# Designing a nanobody against an ACT domain-containing protein

The target is an ACT domain-containing protein from a Saprospiraceae bacterium.

Target sequence: MDKKIRLHQLNFPIGITQLPLTEPIPHWVFDSPFFQLVRTPDECSVVCAMEYFPDKLIVEPRWKGFYVEGPLDFSLTGILHQITSPLAKAAIPIFAISTFLTDYVLVREMDWGRAIEALGQAGMEVLD

Starting nanobody, numbered sequentially along the chain: QVQLVESGGGLVQAGGSLRLSCAASGRTSSIYLMGWFRQAPGKEREFVAAILLSSGYTYYADSVKGRFTISRDNAKNTVYLQMNSLKPEDTAVYYCAALDRDAYYIEDEGVTYWGQGTQVTVSS

Backbone model:
Amino acid sequence: MDKKIRLHQLNFPIGITQLPLTEPIPHWVFDSPFFQLVRTPDECSVVCAMEYFPDKLIVEPRWKGFYVEGPLDFSLTGILHQITSPLAKAAIPIFAISTFLTDYVLVREMDWGRAIEALGQAGMEVLD
Amino acid sequence: QVQLVESGGGLVQAGGSLRLSCAASGRTSSIYLMGWFRQAPGKEREFVAAILLSSGYTYYADSVKGRFTISRDNAKNTVYLQMNSLKPEDTAVYYCAALDRDAYYIEDEGVTYWGQGTQVTVSS
Repeated sequence: MDKKIRLHQLNFPIGITQLPLTEPIPHWVFDSPFFQLVRTPDECSVVCAMEYFPDKLIVEPRWKGFYVEGPLDFSLTGILHQITSPLAKAAIPIFAISTFLTDYVLVREMDWGRAIEALGQAGMEVLD
Repeated sequence: QVQLVESGGGLVQAGGSLRLSCAASGRTSSIYLMGWFRQAPGKEREFVAAILLSSGYTYYADSVKGRFTISRDNAKNTVYLQMNSLKPEDTAVYYCAALDRDAYYIEDEGVTYWGQGTQVTVSS
């Protein structure tokens, strides 16, 4: 399959935090139109659009994201590798989220310009 | 295992400025967030300002927004609180606080290490 990877920008800033395992998931998580909740035996990890986090919660702020134009067939291999390899060569930290339909990649807002450049050099354009 | 040392407190007239410093020493690699709380006589200790050491992102209590600025020098393991346009109600003991990665919220109960406190007195 020779389809080019097409990437689309998320148009809102994102925050990443953790919540206590001993407490119920707070309602505000579900108010975000984009969220990820992952619970393991060791952590409760939460990703939301920045505006939905309550005051005083410690948050890793101002991430920007893009996703692969999908749906991606489950038989495909190397999609996330093709995206993350040029970012790694540029020393850009990422946060990756895989969903049923596609892959999302987050970078810090301060790294966005460098990320777009690195992806472009690798033949991948991030569309609005 | 972490020691916090404040400096810069004192007496100042209303409308004036002060700059507080807090230097961290010891096993500082575990510290995720540093900041300031304050306690006025007869009141509970309250949050003032904090900064994430990873990103430089800042948090402020509503009562100090626009007047106080928190900053950091990671090479010196030091945070600063620039206090401008001081009011008599800012009179309090100011405590440096450090939170490790076990903290979820910026609140008194989440603080891992406290400084000894420095007095700030704002006269009318």

All structures and outcomes here come from computer prediction, and none is measured in an assay.

## CDR3 and CDR1 along the target's Lys56 to Glu60

Benchmarked against the starting design, our first reference, the variant with valine in place of Ala103 and arginine in place of Tyr105 ranks far lower for predicted binding. In the reference, Ala103 only grazes the target's Ile58, while Tyr105 rests against its Leu57. A charged side chain may suit that leucine poorly, but the variant cannot be placed reliably on the target.

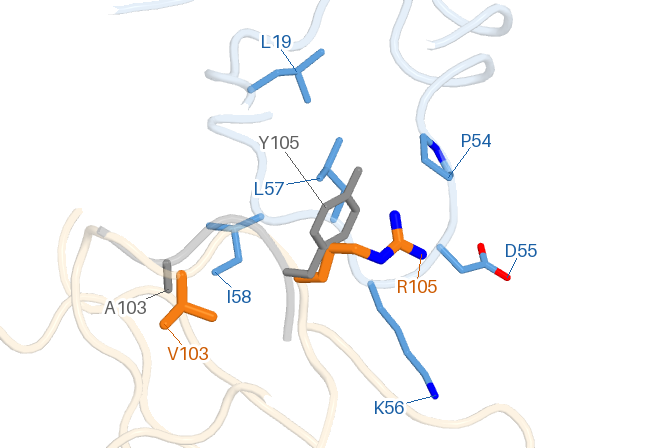
Arginine in place of Tyr105 and valine in place of Ala103 near the target's Leu57 and Ile58, with old side chains gray, new ones orange and target residues blue. Each close-up shows one of several predicted models, with close polar atoms joined by dashes; some don't hold up in repeat predictions, and the text doesn't count them.

With proline in place of Tyr104 and valine in place of Ile106, the binder's predicted hold loosens sharply. Tyr104 lies against the target's Gln18, Leu19 and Pro20, and the backbones of positions 104 and 106 hydrogen-bond to those of its Ile58 and Lys56, respectively. No dependable pose emerges, but proline lacks both the aromatic ring and a backbone NH, making it the likelier cause.

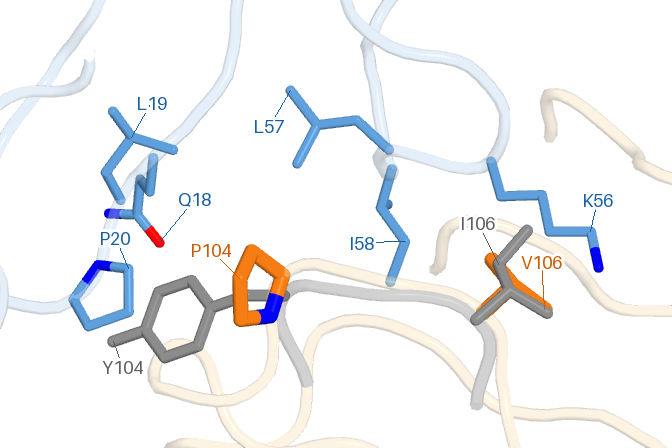
Proline in place of Tyr104 and valine in place of Ile106, with the target's Gln18 to Pro20 and Lys56 to Ile58.

The next change is glutamine in place of Tyr32, in CDR1, and tyrosine in place of Arg101, in CDR3. The predicted hold is tighter, and this variant becomes the reference. Position 32 still touches the target's Ile58 but gives up its contact and hydrogen bond with Glu60, while position 101 keeps its backbone hydrogen bond to the target's Gln18. These contacts do not explain the gain.

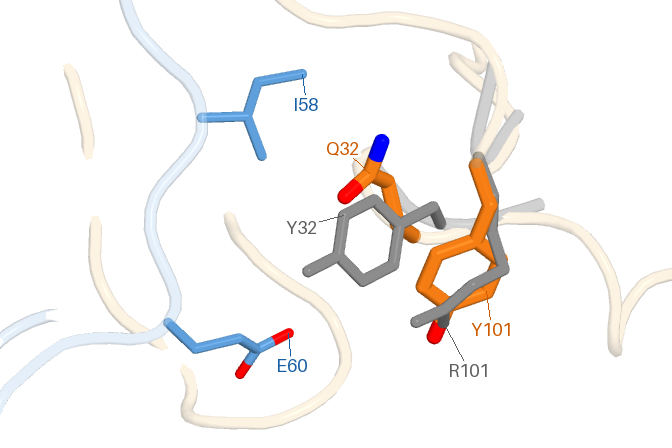
Glutamine in place of Tyr32 and tyrosine in place of Arg101, with the target's Ile58 and Glu60.

## CDR2 at the target's Pro61, and the neighboring CDR3

Phenylalanine in place of Leu52, with valine in place of Tyr104, renders the binder far less potent in the prediction. Leu52, in CDR2, sits against the target's Pro61. A larger ring might crowd that site, and valine may cover too little of the target's Gln18 to Pro20, but the pose is too uncertain to tell.

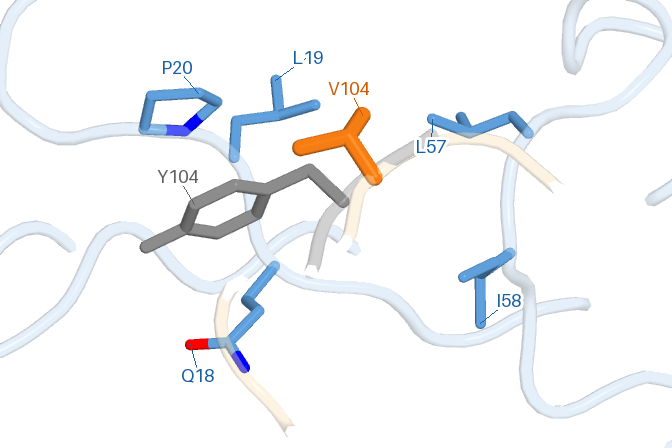
Valine in place of Tyr104 beside the target's Gln18, Leu19 and Pro20.

Against the reference, a variant with glutamate in place of Leu52, glutamine in place of Tyr104 and histidine in place of Tyr105 ranks far lower for predicted binding. No trustworthy pose results. All three replacements put more polar groups where the binder meets nonpolar target residues, including Pro61, Leu19 and Leu57, which plausibly makes burial costlier.

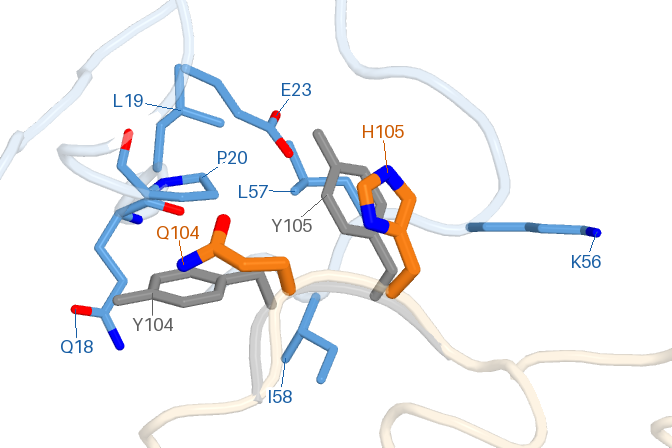
Glutamine in place of Tyr104 and histidine in place of Tyr105, laid onto the earlier pose near the target's Leu19, Pro20 and Leu57.

With valine in place of Leu33 and arginine in place of Tyr57, the modelled hold tightens, giving a new reference. Valine retains the contact with the target's Ile58, and arginine stays against its Pro61 while losing touch with Arg62. Elsewhere, the binder's Tyr59 and framework Phe47 now reach the target's Lys56, and Ser55 reaches Pro61. The pair may let the binder settle more closely.

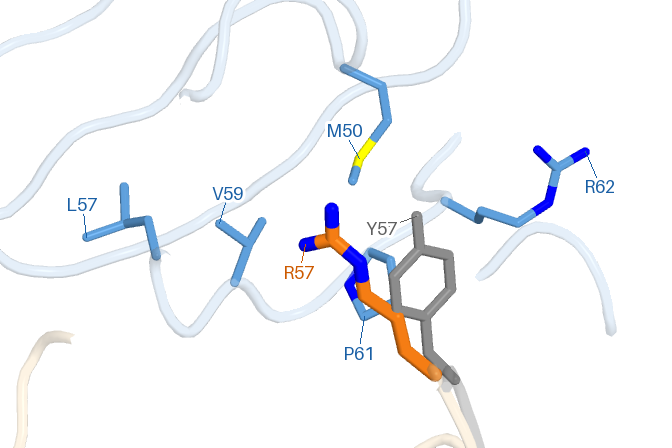
Arginine in place of Tyr57 near the target's Pro61 and Arg62.

Now take proline in place of Thr58, glycine in place of Asp100 and valine in place of Ile106. The predicted hold is tighter, and all three are carried forward. Binder positions 58 and 100 make no lasting target contact before or after, so any effect is presumably through loop shape. Val106 keeps the backbone bond and the Ile58 contact, and adds packing against the target's Lys56. The binder's Tyr59 also gains contact with Leu57.

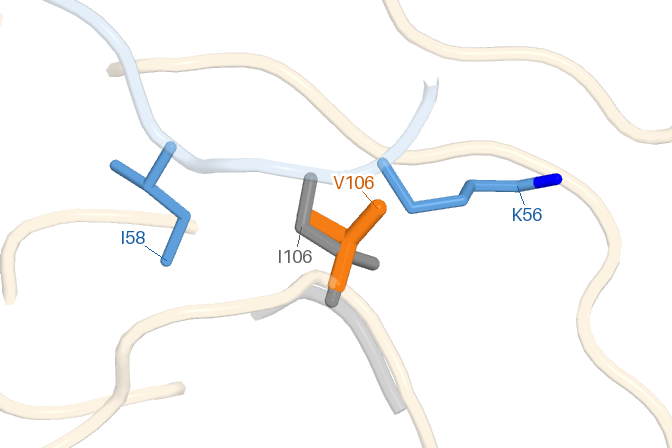
Valine in place of Ile106 beside the target's Lys56 and Ile58.

Arginine in place of Leu52, with phenylalanine in place of Tyr105, makes the binder much less potent by prediction. In this reference Leu52 lies against the target's Glu60, and Tyr105 against its Lys56 and Leu57. Arginine might seem a natural partner for glutamate, yet no reliable pose forms. Its bulk and the loss of tyrosine's hydroxyl are both possible causes.

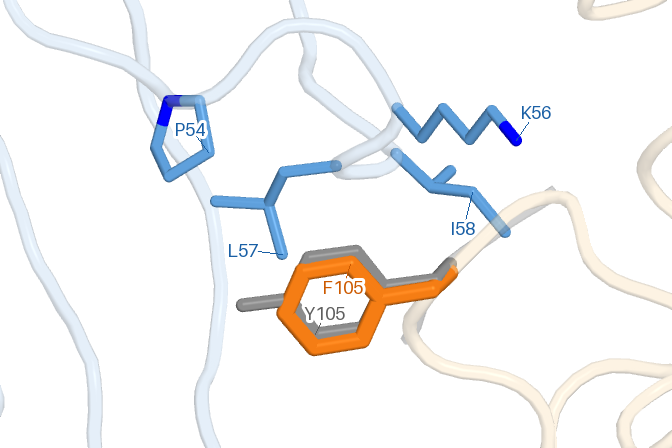
Phenylalanine in place of Tyr105 near the target's Lys56 and Leu57.

A variant with phenylalanine in place of Leu52, arginine in place of Tyr104 and tryptophan in place of Tyr105 ranks far below the reference for computed binding. Its placement is uncertain. All three side chains grow larger or longer, which may disturb the fit against the target's Glu60, Pro20 and Leu57.

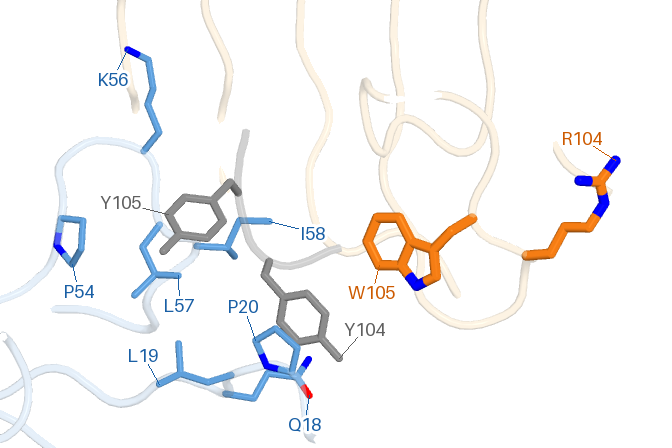
Arginine in place of Tyr104 and tryptophan in place of Tyr105, laid onto the earlier pose near the target's Gln18 to Pro20 and Leu57.

## Around the target's Glu60 and Lys56

With aspartate in place of Ser54 and arginine in place of Tyr59, the predicted hold loosens greatly. Ser54 hydrogen-bonds to the target's Glu60, whereas aspartate brings a like charge close to it. Arg59 touches the target's Asp55 and Lys56 but lacks tyrosine's hydrogen bonds to the Leu57 and Val59 backbone, and the binder's Phe47 and Val106 lose their packing against Lys56. New salt bridges, from Asp54 to the target's Arg108 and from Glu107 to its Lys56, apparently cannot compensate.

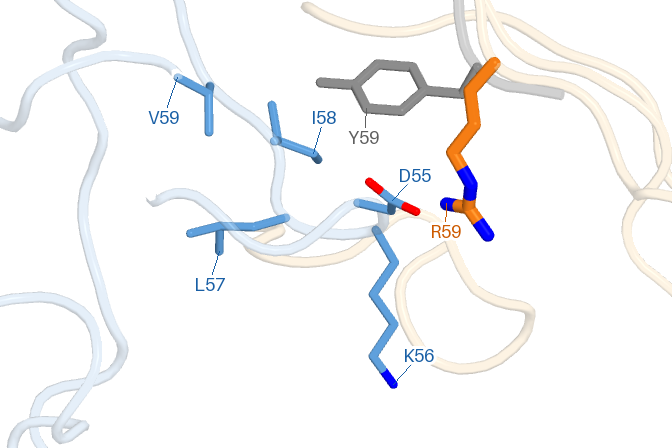
Arginine in place of Tyr59 along the target's Asp55 to Val59.

Next comes isoleucine in place of Val106, with serine in place of Thr112. The predicted hold is about the same, and the reference stays. Isoleucine keeps the backbone bond and the contact with the target's Ile58, but not the packing against Lys56. Neither residue at 112 steadily touches the target. This suggests that valine was not the main source of the earlier gain.

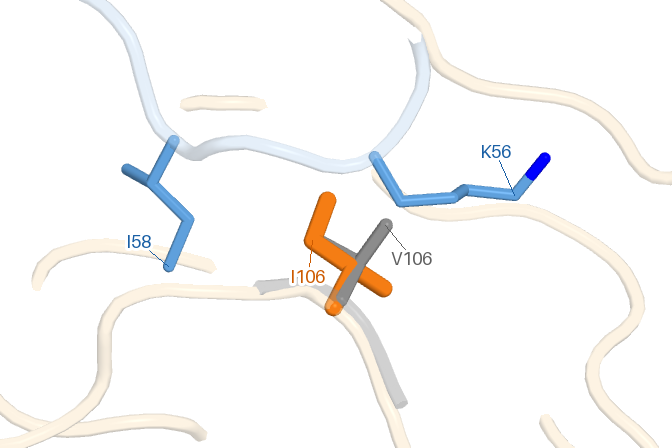
Isoleucine in place of Val106 beside the target's Lys56 and Ile58.

## The target's Gln18 to Pro20, and the CDR2 edge

Glycine in place of Tyr101, with serine in place of Tyr104, renders the modelled binder far less potent. Gly101 merely brushes the target's Gln18, where tyrosine made a backbone hydrogen bond. Ser104 keeps the backbone bond to the target's Ile58 and touches Pro20, but no longer covers Gln18 or Leu19. Backbone pairing alone seems insufficient.

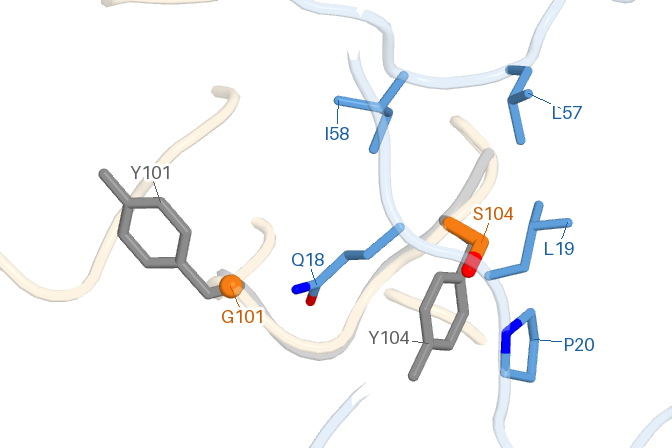
Serine in place of Tyr104 and glycine in place of Tyr101 near the target's Gln18, Leu19 and Pro20.

Compared with the reference, the variant with leucine in place of Ser54 and tryptophan in place of Tyr104 ranks far lower for predicted binding. It finds no convincing pose. Leucine cannot supply serine's hydrogen bond to the target's Glu60, and tryptophan, though aromatic, may be too wide for the site beside Leu19 and Pro20.

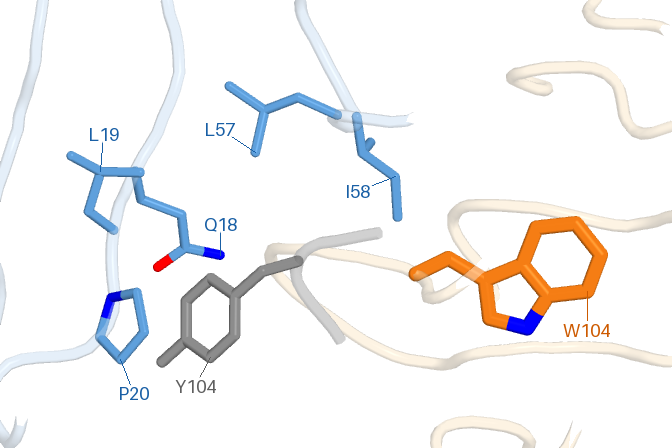
Tryptophan in place of Tyr104, laid onto the earlier pose beside the target's Gln18 to Pro20.

With phenylalanine in place of Leu52, histidine in place of Ser54 and tyrosine in place of Ser55, the computed hold is much looser. Yet Phe52 extends from the target's Glu60 to Ile58 and Pro61, His54 keeps the Glu60 hydrogen bond, and Tyr55 adds packing and a hydrogen bond with Arg108. These contacts do not account for the loss, though three new rings may strain CDR2.

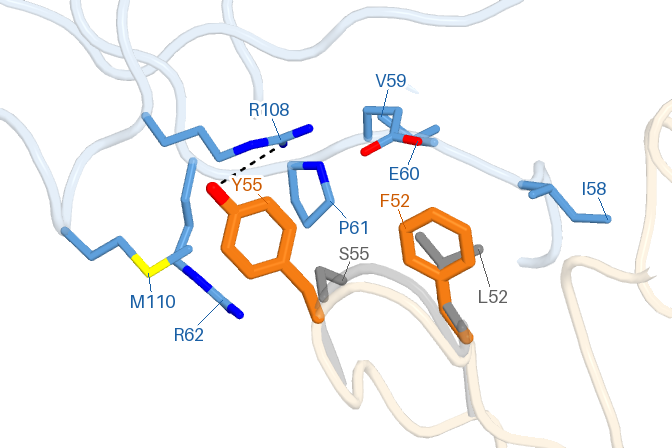
Phenylalanine in place of Leu52 and tyrosine in place of Ser55 near the target's Glu60, Pro61 and Arg108.

Consider isoleucine in place of Gln32 and tyrosine in place of Arg57. The predicted hold is looser. Position 32 still meets the target's Ile58 and position 57 its Pro61, so the contacts offer no explanation. The result fits the earlier gain on introducing Arg57, without isolating it.

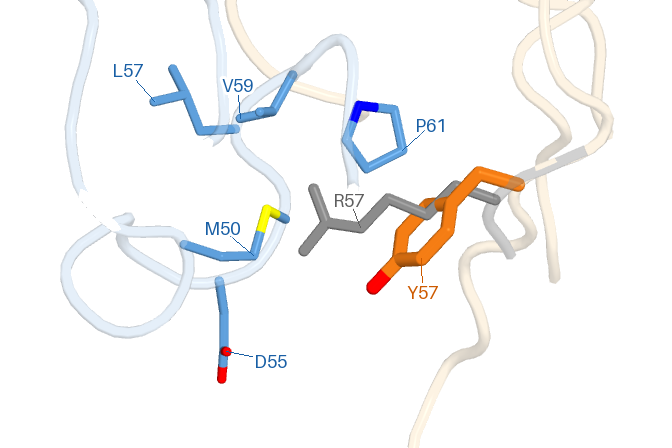
Tyrosine in place of Arg57 near the target's Met50 and Pro61.

Glycine in place of Ser54, with asparagine in place of Tyr104, leaves the binder far less potent in the prediction. Glycine loses the bond to the target's Glu60, and the binder's Phe47 leaves Lys56. Asn104 keeps the Ile58 backbone bond and the Pro20 contact, and hydrogen-bonds to the target's Gln18 backbone. That bond is probably a poor substitute for a ring covering Gln18 and Leu19.

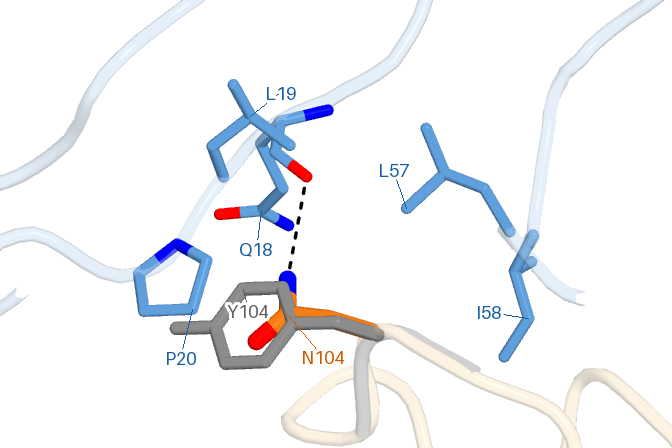
Asparagine in place of Tyr104 beside the target's Gln18, Leu19 and Pro20.

Benchmarked against the reference, the variant with lysine in place of Arg57 and glycine in place of Tyr104 ranks far lower for predicted binding. Lysine keeps the target's Pro61 and adds Met50, and the binder's Tyr59 gains Ile58. Gly104, however, retains only its backbone bond, and Tyr101 loses its bond to the target's Gln18. The missing ring is the likelier cause.

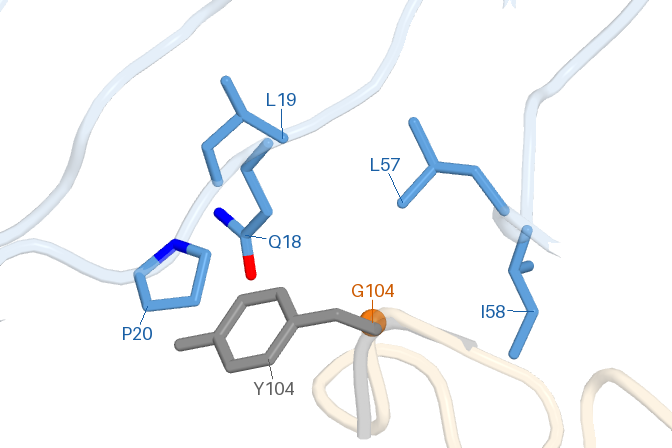
Glycine in place of Tyr104, with the target's Gln18 to Pro20 and Ile58.

## The interface as a whole

The best design carries Gln32, Val33, Arg57, Pro58, Gly100, Tyr101 and Val106. Its predicted binding ranks far above that of the start, with moderate confidence in the modelled interface.

Final sequence: QVQLVESGGGLVQAGGSLRLSCAASGRTSSIQVMGWFRQAPGKEREFVAAILLSSGRPYYADSVKGRFTISRDNAKNTVYLQMNSLKPEDTAVYYCAALGYDAYYVEDEGVTYWGQGTQVTVSS

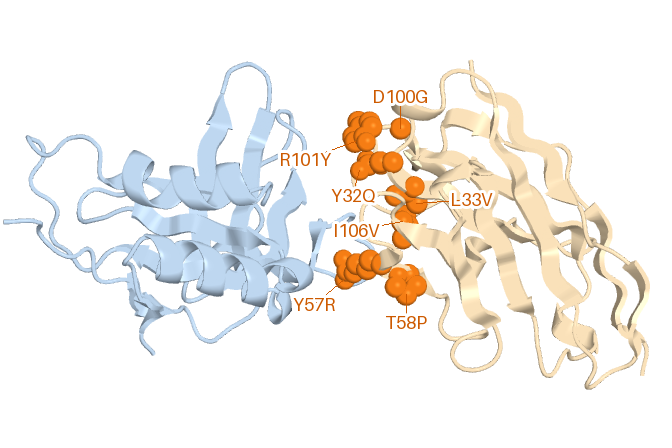
The final complex, with the target pale blue, the binder pale orange and side chains that differ from the start as orange spheres.

The predictions favor a binder that follows the target's Lys56 to Pro61, pairing backbones through positions 104 and 106 and reaching the target's backbone with Tyr59. They favor tyrosine at 104 over Gln18 to Pro20, tyrosine at 105 against Lys56 and Leu57, and valine or isoleucine at 106. Gln32 and Val33 flank the target's Ile58, while its Glu60 and Pro61 appear to suit Leu52, small hydroxyl-bearing serines at 54 and 55, and Arg57.

The predictions disfavor replacing Tyr104, Tyr105, Leu52 or Ser54, since every variant that does so fares far worse, although none changes one of them alone. They also argue against negative charge beside the target's Glu60 and against filling CDR2 with rings merely to add contacts.